# Reshaping a minibinder against ArsD

The binder covers a largely nonpolar surface of ArsD, the arsenite efflux transporter metallochaperone from an unclassified Fusobacterium. This surface combines a helix face, a glycine-rich loop with exposed backbone, and a neighboring patch of strand and loops.

Target sequence: MKKISIFEPPLSNATGGCGVIVNPELLRITGIISALRNKGIEAERYNYVIDFKKFEENSIVKDFIEKNGVEKLPLVLVEDKIVKAGGYPTKEEILEWLGVSEEF

Starting binder, 78 residues: SLMEELERAYRELIRLIRALGMDGSIPKLDEFYRKYKKRAEKDEEFAKAFIELFKRVIAELEFLLRRARRRRRRRRRR

Predicted complex (target, then binder):
């Protein structure tokens, strides 16, 4: 079964300004990831601030950030392949990448 | 209850925002909270997702606050 990983930018604007990023996209993706996990699908989210070691350990992610910058996050991987950068995936994109035909 | 848990997470988030001097974000955050809280009252899975989102932001702000406090403590006292 394929695994999806999302390497996310900071959820606050403390480094580039002041404020918490209030974004319904974050609520949407949180619900989607929860639903995937309820189906037994491996789905992980890594935060650039808290989980920096995960970004450093993954050479694909590390090289991507070195070339493109942190501002090009979120970065979405399926297995060890980049499938999307610069935006959170839709439910439809995830189902397509994972080869899951059930829709919810 | 999930709604009590959500409210508690929101209050902790506000506390951390103030501790970091990010008070300017509170009006928009409160608007966001009030808008989606109504849906959380009627949808248990949505409420769980909302709580999880707040917990993720709380963890990041706690991390940032710890870094800020370490920098202040490096300042030598007599």
């Amino acid at each position: 079964m394929k695994k999806i990983s999302i390497f996310e930018p900071p959820l606050s604007n403390a480094t580039g300004g002041c404020g918490v990023i209030v974004n319904p996209e974050l609520l949407r993706i949180t619900g989607i990831i929860s639903a995937l996990r309820n189906k037994g699908i491996e789905a992980e989210r890594y935060n650039y601030v808290i989980d920096f070691k995960k970004f450093e350990e993954n050479s694909i992610v590390k090289d991507f950030i070195e070339k493109n910058g942190v501002e090009k996050l979120p970065l979405v991987l399926v297995e060890d392949k980049i499938v999307k950068a610069g935006g959170y995936p839709t439910k439809e994109e995830i189902l397509e990448w994972l080869g899951v035909s059930e829709e919810f | 209850s999930l709604m009590e848990e959500l409210e508690r997470a929101y209050r902790e988030l506000i506390r951390l925002i103030r501790a970091l001097g990010m008070d300017g974000s509170i009006p928009k955050l409160d608007e966001f909270y009030r808008k989606y809280k109504k849906r959380a009252e009627k949808d248990e899975e949505f409420a769980k997702a909302f709580i999880e989102l707040f917990k993720r932001v709380i963890a990041e702000l706690e991390f940032l606050l710890r870094r800020a406090r370490r920098r202040r403590r490096r300042r030598r006292r007599r």

All structures and outcomes here are computed predictions, and none has been checked by experiment. Every mutation is in the binder, and each mutant is compared with the parent sequence, the best design so far.

## The target's long loop and helix face

The first mutant combines M22Q, S25M, L29W and L53Y. Binder Met22, Ser25 and Leu29 line the target's loop, while Leu53 rests on target Leu26 and Leu27. Predicted affinity is essentially unchanged, and the parent sequence stays. Trp29 and Tyr53 add hydrogen bonds to the backbone of target Val20 and Asn23, respectively, but these bring no evident net gain.

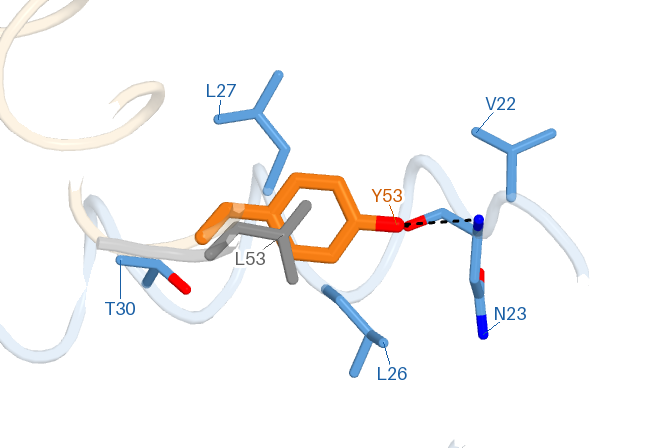
L53Y near target Asn23, Leu26 and Leu27, with the old side chain gray, the new one orange and target residues blue. These views use one predicted model apiece and draw its polar contacts as dashes; the text goes by what most predictions agree on, which may be fewer bonds.

Next come F32Q, Y36F, E60I and L64M. Binder Phe32 and Tyr36 cover target Pro24 and Leu27, Glu60 hydrogen-bonds to target Ser12, Asn47 and the backbone of Leu11 and Ser12, and Leu64 meets target Val49. The modelled interface deteriorates sharply. Gln32 reaches only target Val22, and Ile60 cannot make side-chain hydrogen bonds; either loss could be responsible.

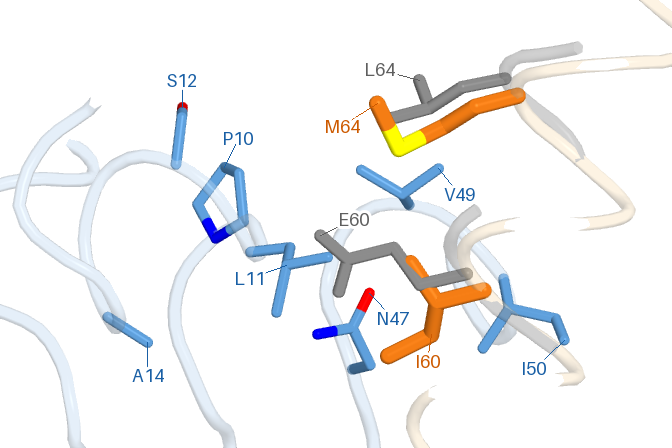
E60I and L64M beside target Leu11, Ser12, Asn47 and Val49.

K28I, L53I, V57I and L64F alter a lysine grazing target Val22, both leucines just described, and a valine against target Leu11 and Val20. Predicted affinity is lower. Phe64 adds target Ala14 and Thr15, but Ile53 trades target Leu27 for Thr30, perhaps because its branched shape fits that face poorly.

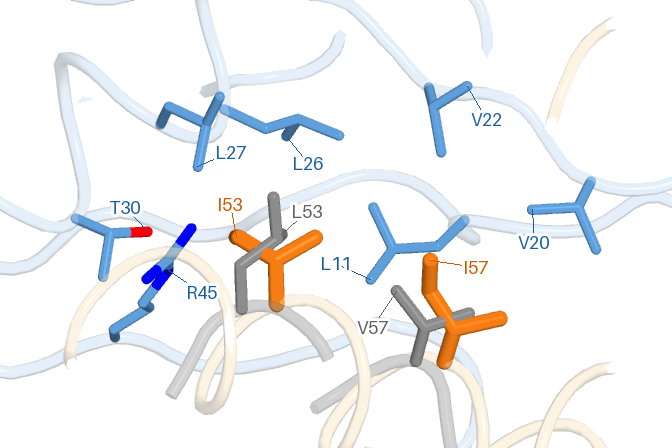
L53I and V57I with target Leu11, Val20, Leu26, Leu27 and Thr30.

M22Y, L29A and F32V replace residues touching target Ala14, Gly19 and the stretch from Val22 to Leu27. The predicted effect is strongly negative. Tyr22 moves to target Gly16 and Gly17, Ala29 hardly reaches the target, and Val32 keeps only target Val22. The smaller side chains probably leave nonpolar surface uncovered.

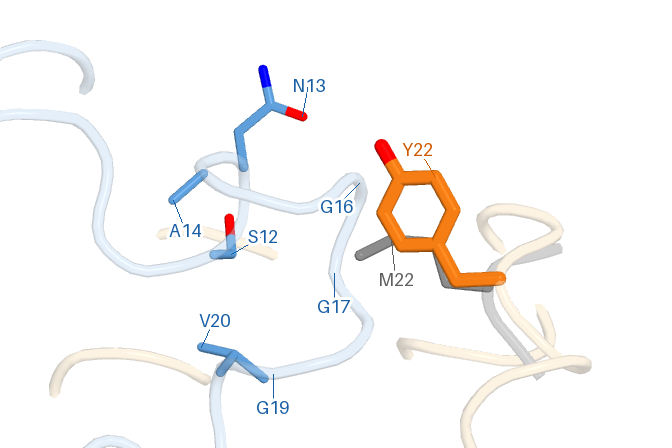
M22Y beside target Ala14, Gly16, Gly17 and Gly19.

With K28E, E60N and L64K, the binder changes its light contact with target Val22, its hydrogen-bonding glutamate and its leucine on target Val49. Predicted affinity falls steeply, and no reliable binding arrangement emerges. Asparagine may be too short for the glutamate's bonds, and lysine may suit a valine neighbor poorly.

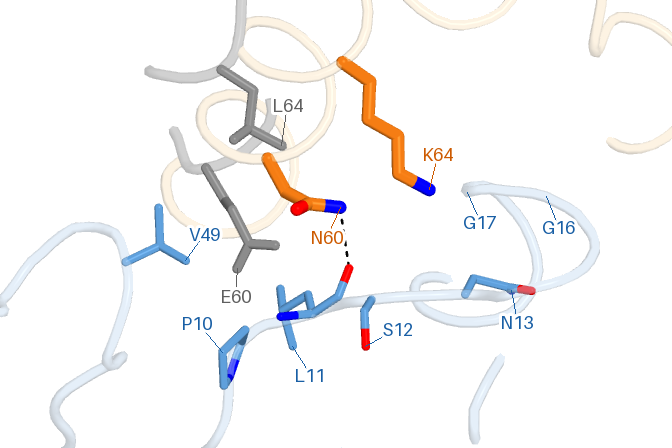
E60N and L64K near target Leu11, Ser12 and Val49.

Y36I, F46M and L53M all replace residues contacting target Leu27. The modelled interface deteriorates badly, leaving the binder's placement uncertain. All three replacements are hydrophobic, which suggests that shape matters here too.

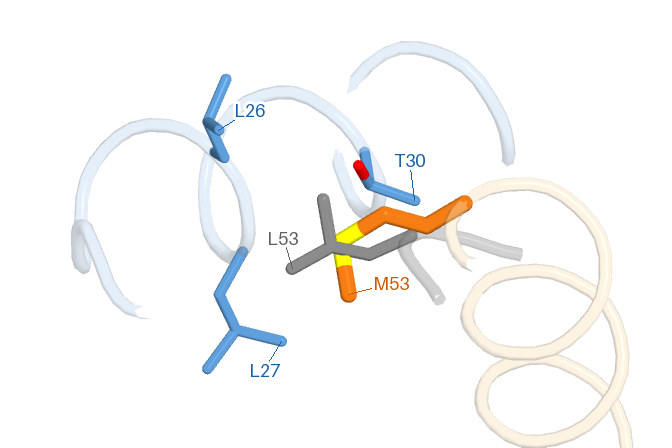
L53M near target Leu26, Leu27 and Thr30.

## The strand and loops facing binder helix 3

In E31R, R56L and F63V, binder Glu31 has no lasting target contact, Arg56 lies near target Arg37 and Arg45, and Phe63 covers target Val49 and Ile50. Predicted affinity rises, and this mutant becomes the parent sequence. Leu56 still touches target Arg45, Val63 keeps Val49, and binder Ala59 and Glu60 pick up Ile50. Relief of repulsion between positive charges is a plausible reason, though R56L is not tested alone.

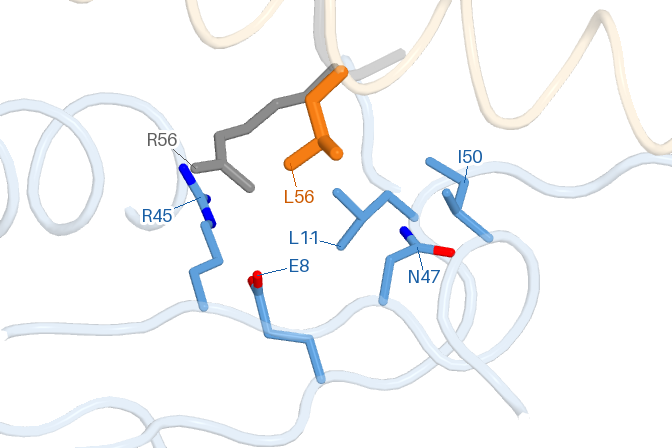
R56L among target Leu11, Arg45, Asn47 and Ile50.

F50Y, E60D, L61A and R67E change a ring on target Leu27, the bonding glutamate, and residues brushing target Ser12 and Val49. Predicted affinity is much lower, and the model cannot place the binder dependably. Aspartate keeps the charge but may lack the necessary reach.

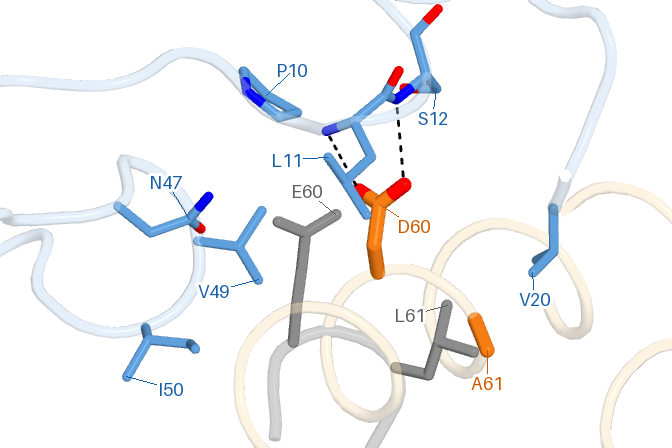
E60D and L61A near target Leu11, Ser12 and Asn47.

F32Y, E60R and L61M alter the ring over target Pro24, the glutamate again, and the leucine near target Ser12. The predicted effect is heavily negative. The binder shifts, and Tyr32 retains only target Val22. Arg60 forms a salt bridge with target Glu8, but loses the loop hydrogen bonds and approaches the positive Arg45, probably a poor exchange.

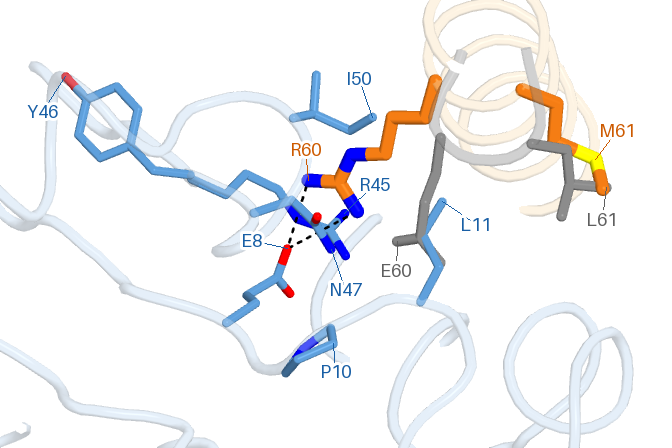
E60R and L61M with target Glu8, Leu11, Arg45 and Asn47.

Another mutant pairs F32Y with F50L, E60Y and R67V, replacing two rings on target Leu27, the glutamate at target Ser12, and an arginine skimming target Val49. Predicted affinity drops far below that of the parent sequence. In a displaced binder, Tyr60 keeps a backbone bond to target Leu11, but Tyr32 leaves target Leu27 and Leu50 scarcely reaches it. Weakened helix coverage may explain the loss.

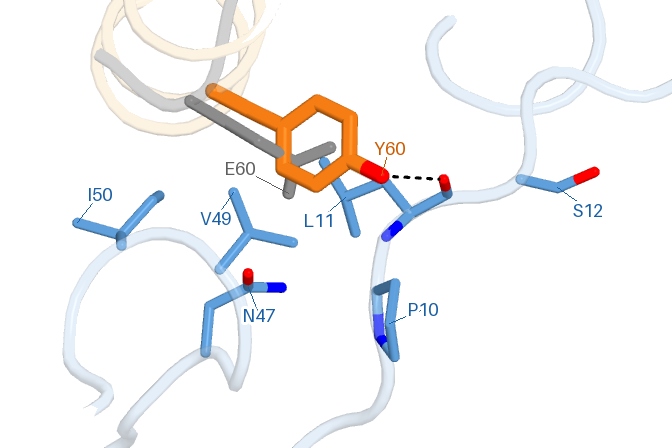
E60Y among target Pro10, Leu11, Ser12, Val49 and Ile50.

L13Y, A49M, L56I and E60T change a leucine without steady target contact, residues on target Thr30 and Arg45, and the glutamate. The modelled interface deteriorates greatly. Tyr13 bonds to the backbone of target Ile21 and Met49 adds target Gly31, but Thr60 makes none of the glutamate's hydrogen bonds, probably being too short.

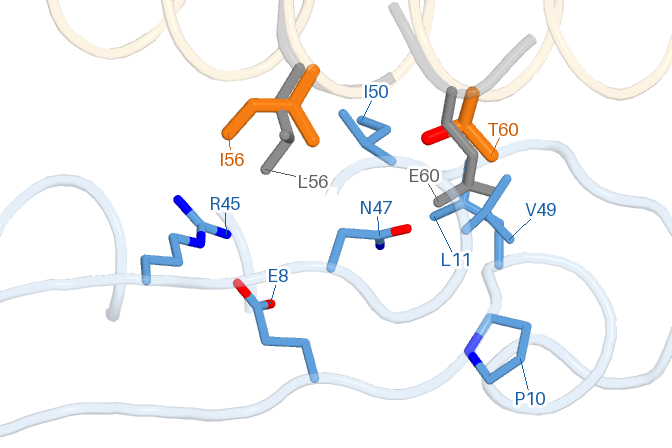
E60T and L56I near target Leu11, Arg45, Asn47 and Val49.

A59R, E60Y, R71A and R73G replace an alanine on target Ile50, the glutamate bonded to target Ser12, and two arginines lacking steady contacts. Predicted affinity holds about level, so the parent sequence remains. Tyr60 preserves the bonds to target Ser12 and the loop backbone, suggesting that a negative charge is dispensable here.

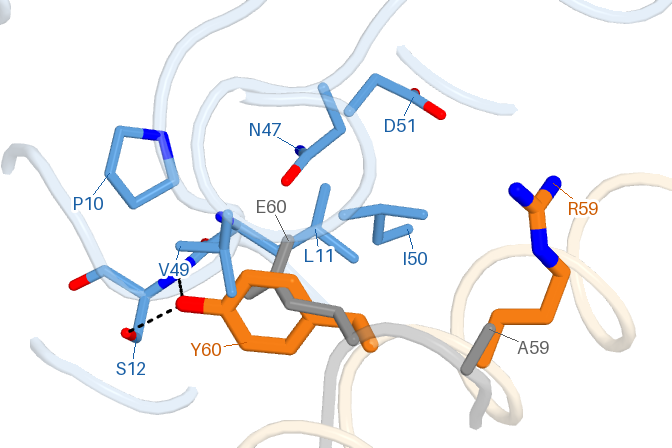
E60Y and A59R with target Leu11, Ser12, Asn47 and Ile50.

## Both sides of the target's long loop

L29S, V63M and L64A affect a leucine grazing target Ile21 and Val22 and two residues on target Val49. The predicted effect is negative. Ser29 touches target Ile21 and Met63 adds target Ile50, but Ala64 loses contact, possibly leaving this edge underpacked.

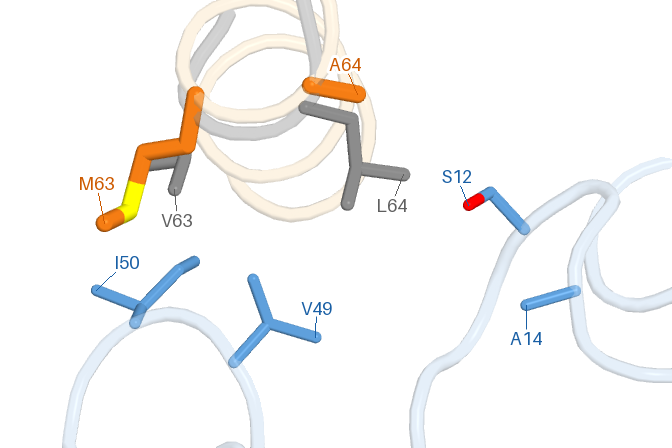
V63M and L64A beside target Val49 and Ile50.

F32L, V57Y and E60W replace the ring over target Pro24, a valine on target Leu11, and the bonding glutamate. Predicted affinity falls a long way. Tyr57 gains broad contact and a backbone bond to target Ile21, yet Leu32 keeps only target Val22 and Trp60 makes no hydrogen bonds. The added bulk apparently cannot compensate.

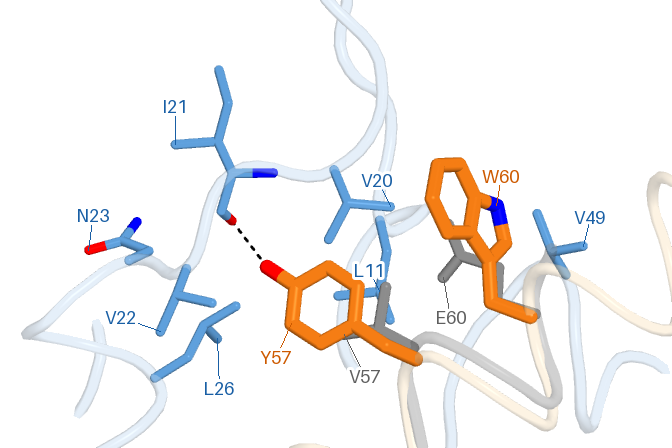
E60W and V57Y with target Leu11, Ile21, Val22 and Val49.

In M22T, L29K and E52N, binder Met22 and Leu29 lightly touch the target's loop, while Glu52 contacts target Thr30 and forms a salt bridge with Arg37. Predicted affinity is far lower, with no trustworthy complex. Losing that bridge, or placing a charge beside the nonpolar loop, may contribute.

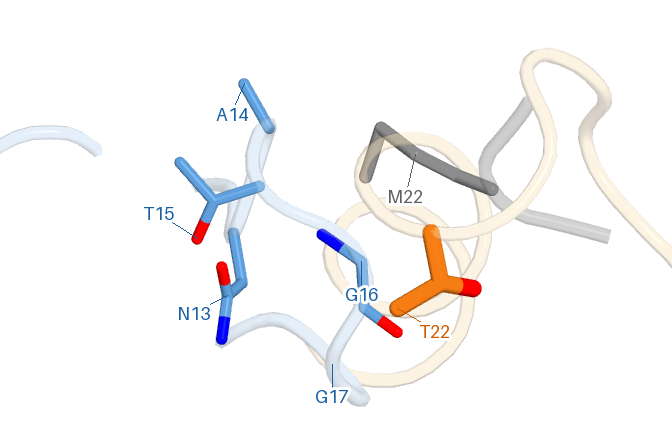
M22T near target Ala14 and Gly16, with the mutant overlaid on the pose of the parent sequence.

L29V, D30E, V57I and E60Y change the leucine skimming target Val22, an aspartate without steady contact, the valine on target Leu11, and the glutamate. The modelled interface improves, making this the new parent sequence. Tyr60 keeps the loop hydrogen bonds and nestles among target Pro10, Leu11, Val49 and Ile50. Ile57 moves to target Val22, and binder Ser25 and Lys28 now bond to the backbone of target Val20. Since E60Y and V57I both appear in unsuccessful mutants, the gain probably depends on the combination.

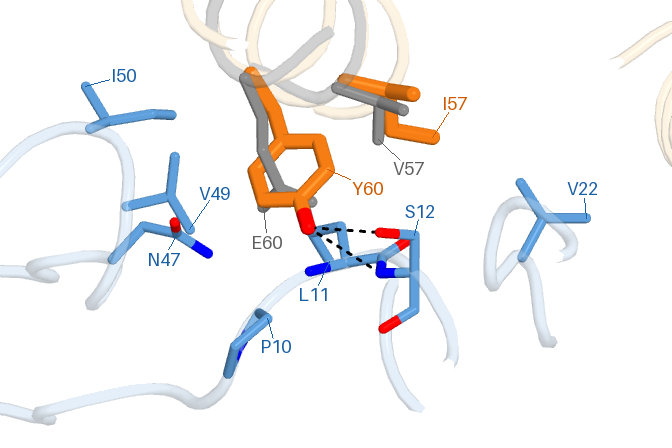
E60Y and V57I with target Leu11, Ser12, Val22, Val49 and Ile50.

K28L, A49Q, L53S and L64Y replace the lysine bonded to target Val20, residues on target Thr30, Leu26 and Leu27, and a leucine brushing target Val49. Predicted affinity falls sharply. Ser53 bonds to target Thr30 but abandons Leu27, Leu28 cannot keep the lysine's bond, and Tyr60 loses its bond to target Leu11. These losses likely outweigh the new polar contact.

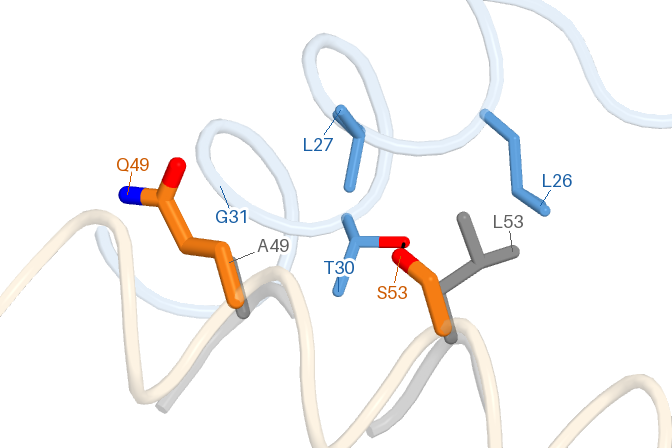
L53S and A49Q against target Leu26, Leu27, Thr30 and Gly31.

## The complete interface

The best design carries L29V, D30E, E31R, R56L, V57I, E60Y and F63V. Its interface is confidently modelled, and its predicted affinity exceeds that of the start.

Final sequence: SLMEELERAYRELIRLIRALGMDGSIPKVERFYRKYKKRAEKDEEFAKAFIELFKLIIAYLEVLLRRARRRRRRRRRR

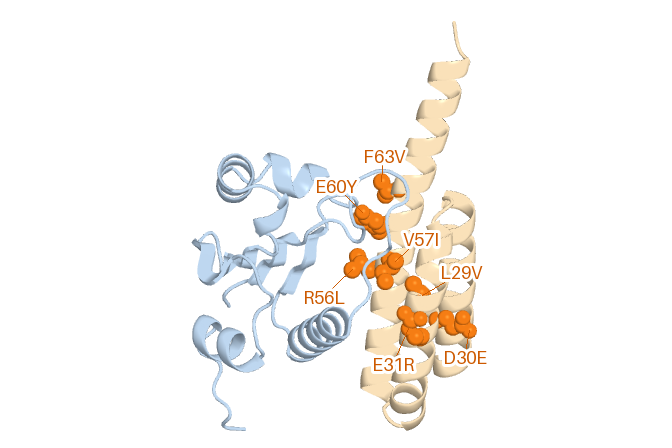
The final complex, with the target pale blue, the binder pale orange and side chains that differ from the start as orange spheres.

Although no mutation is tested alone, the predictions favor binder Phe32, Tyr36, Phe46, Phe50 and Leu53 around target Pro24, Leu26 and Leu27. Every mutant replacing Phe32 fares much worse, whereas tyrosine appears tolerated at binder position 53. Binder position 60 seems to need a long side chain that hydrogen-bonds to the target's Leu11–Ser12 loop, either glutamate or tyrosine.

The predictions also favor uncharged Leu56 beside target Arg45, nonpolar side chains at binder positions 57, 63 and 64, and Ser25 and Lys28 bonding to the backbone of target Val20. They argue against positive charge near target Arg45, short or nonbonding residues at binder position 60, and giving up coverage of target Leu27 for a new hydrogen bond.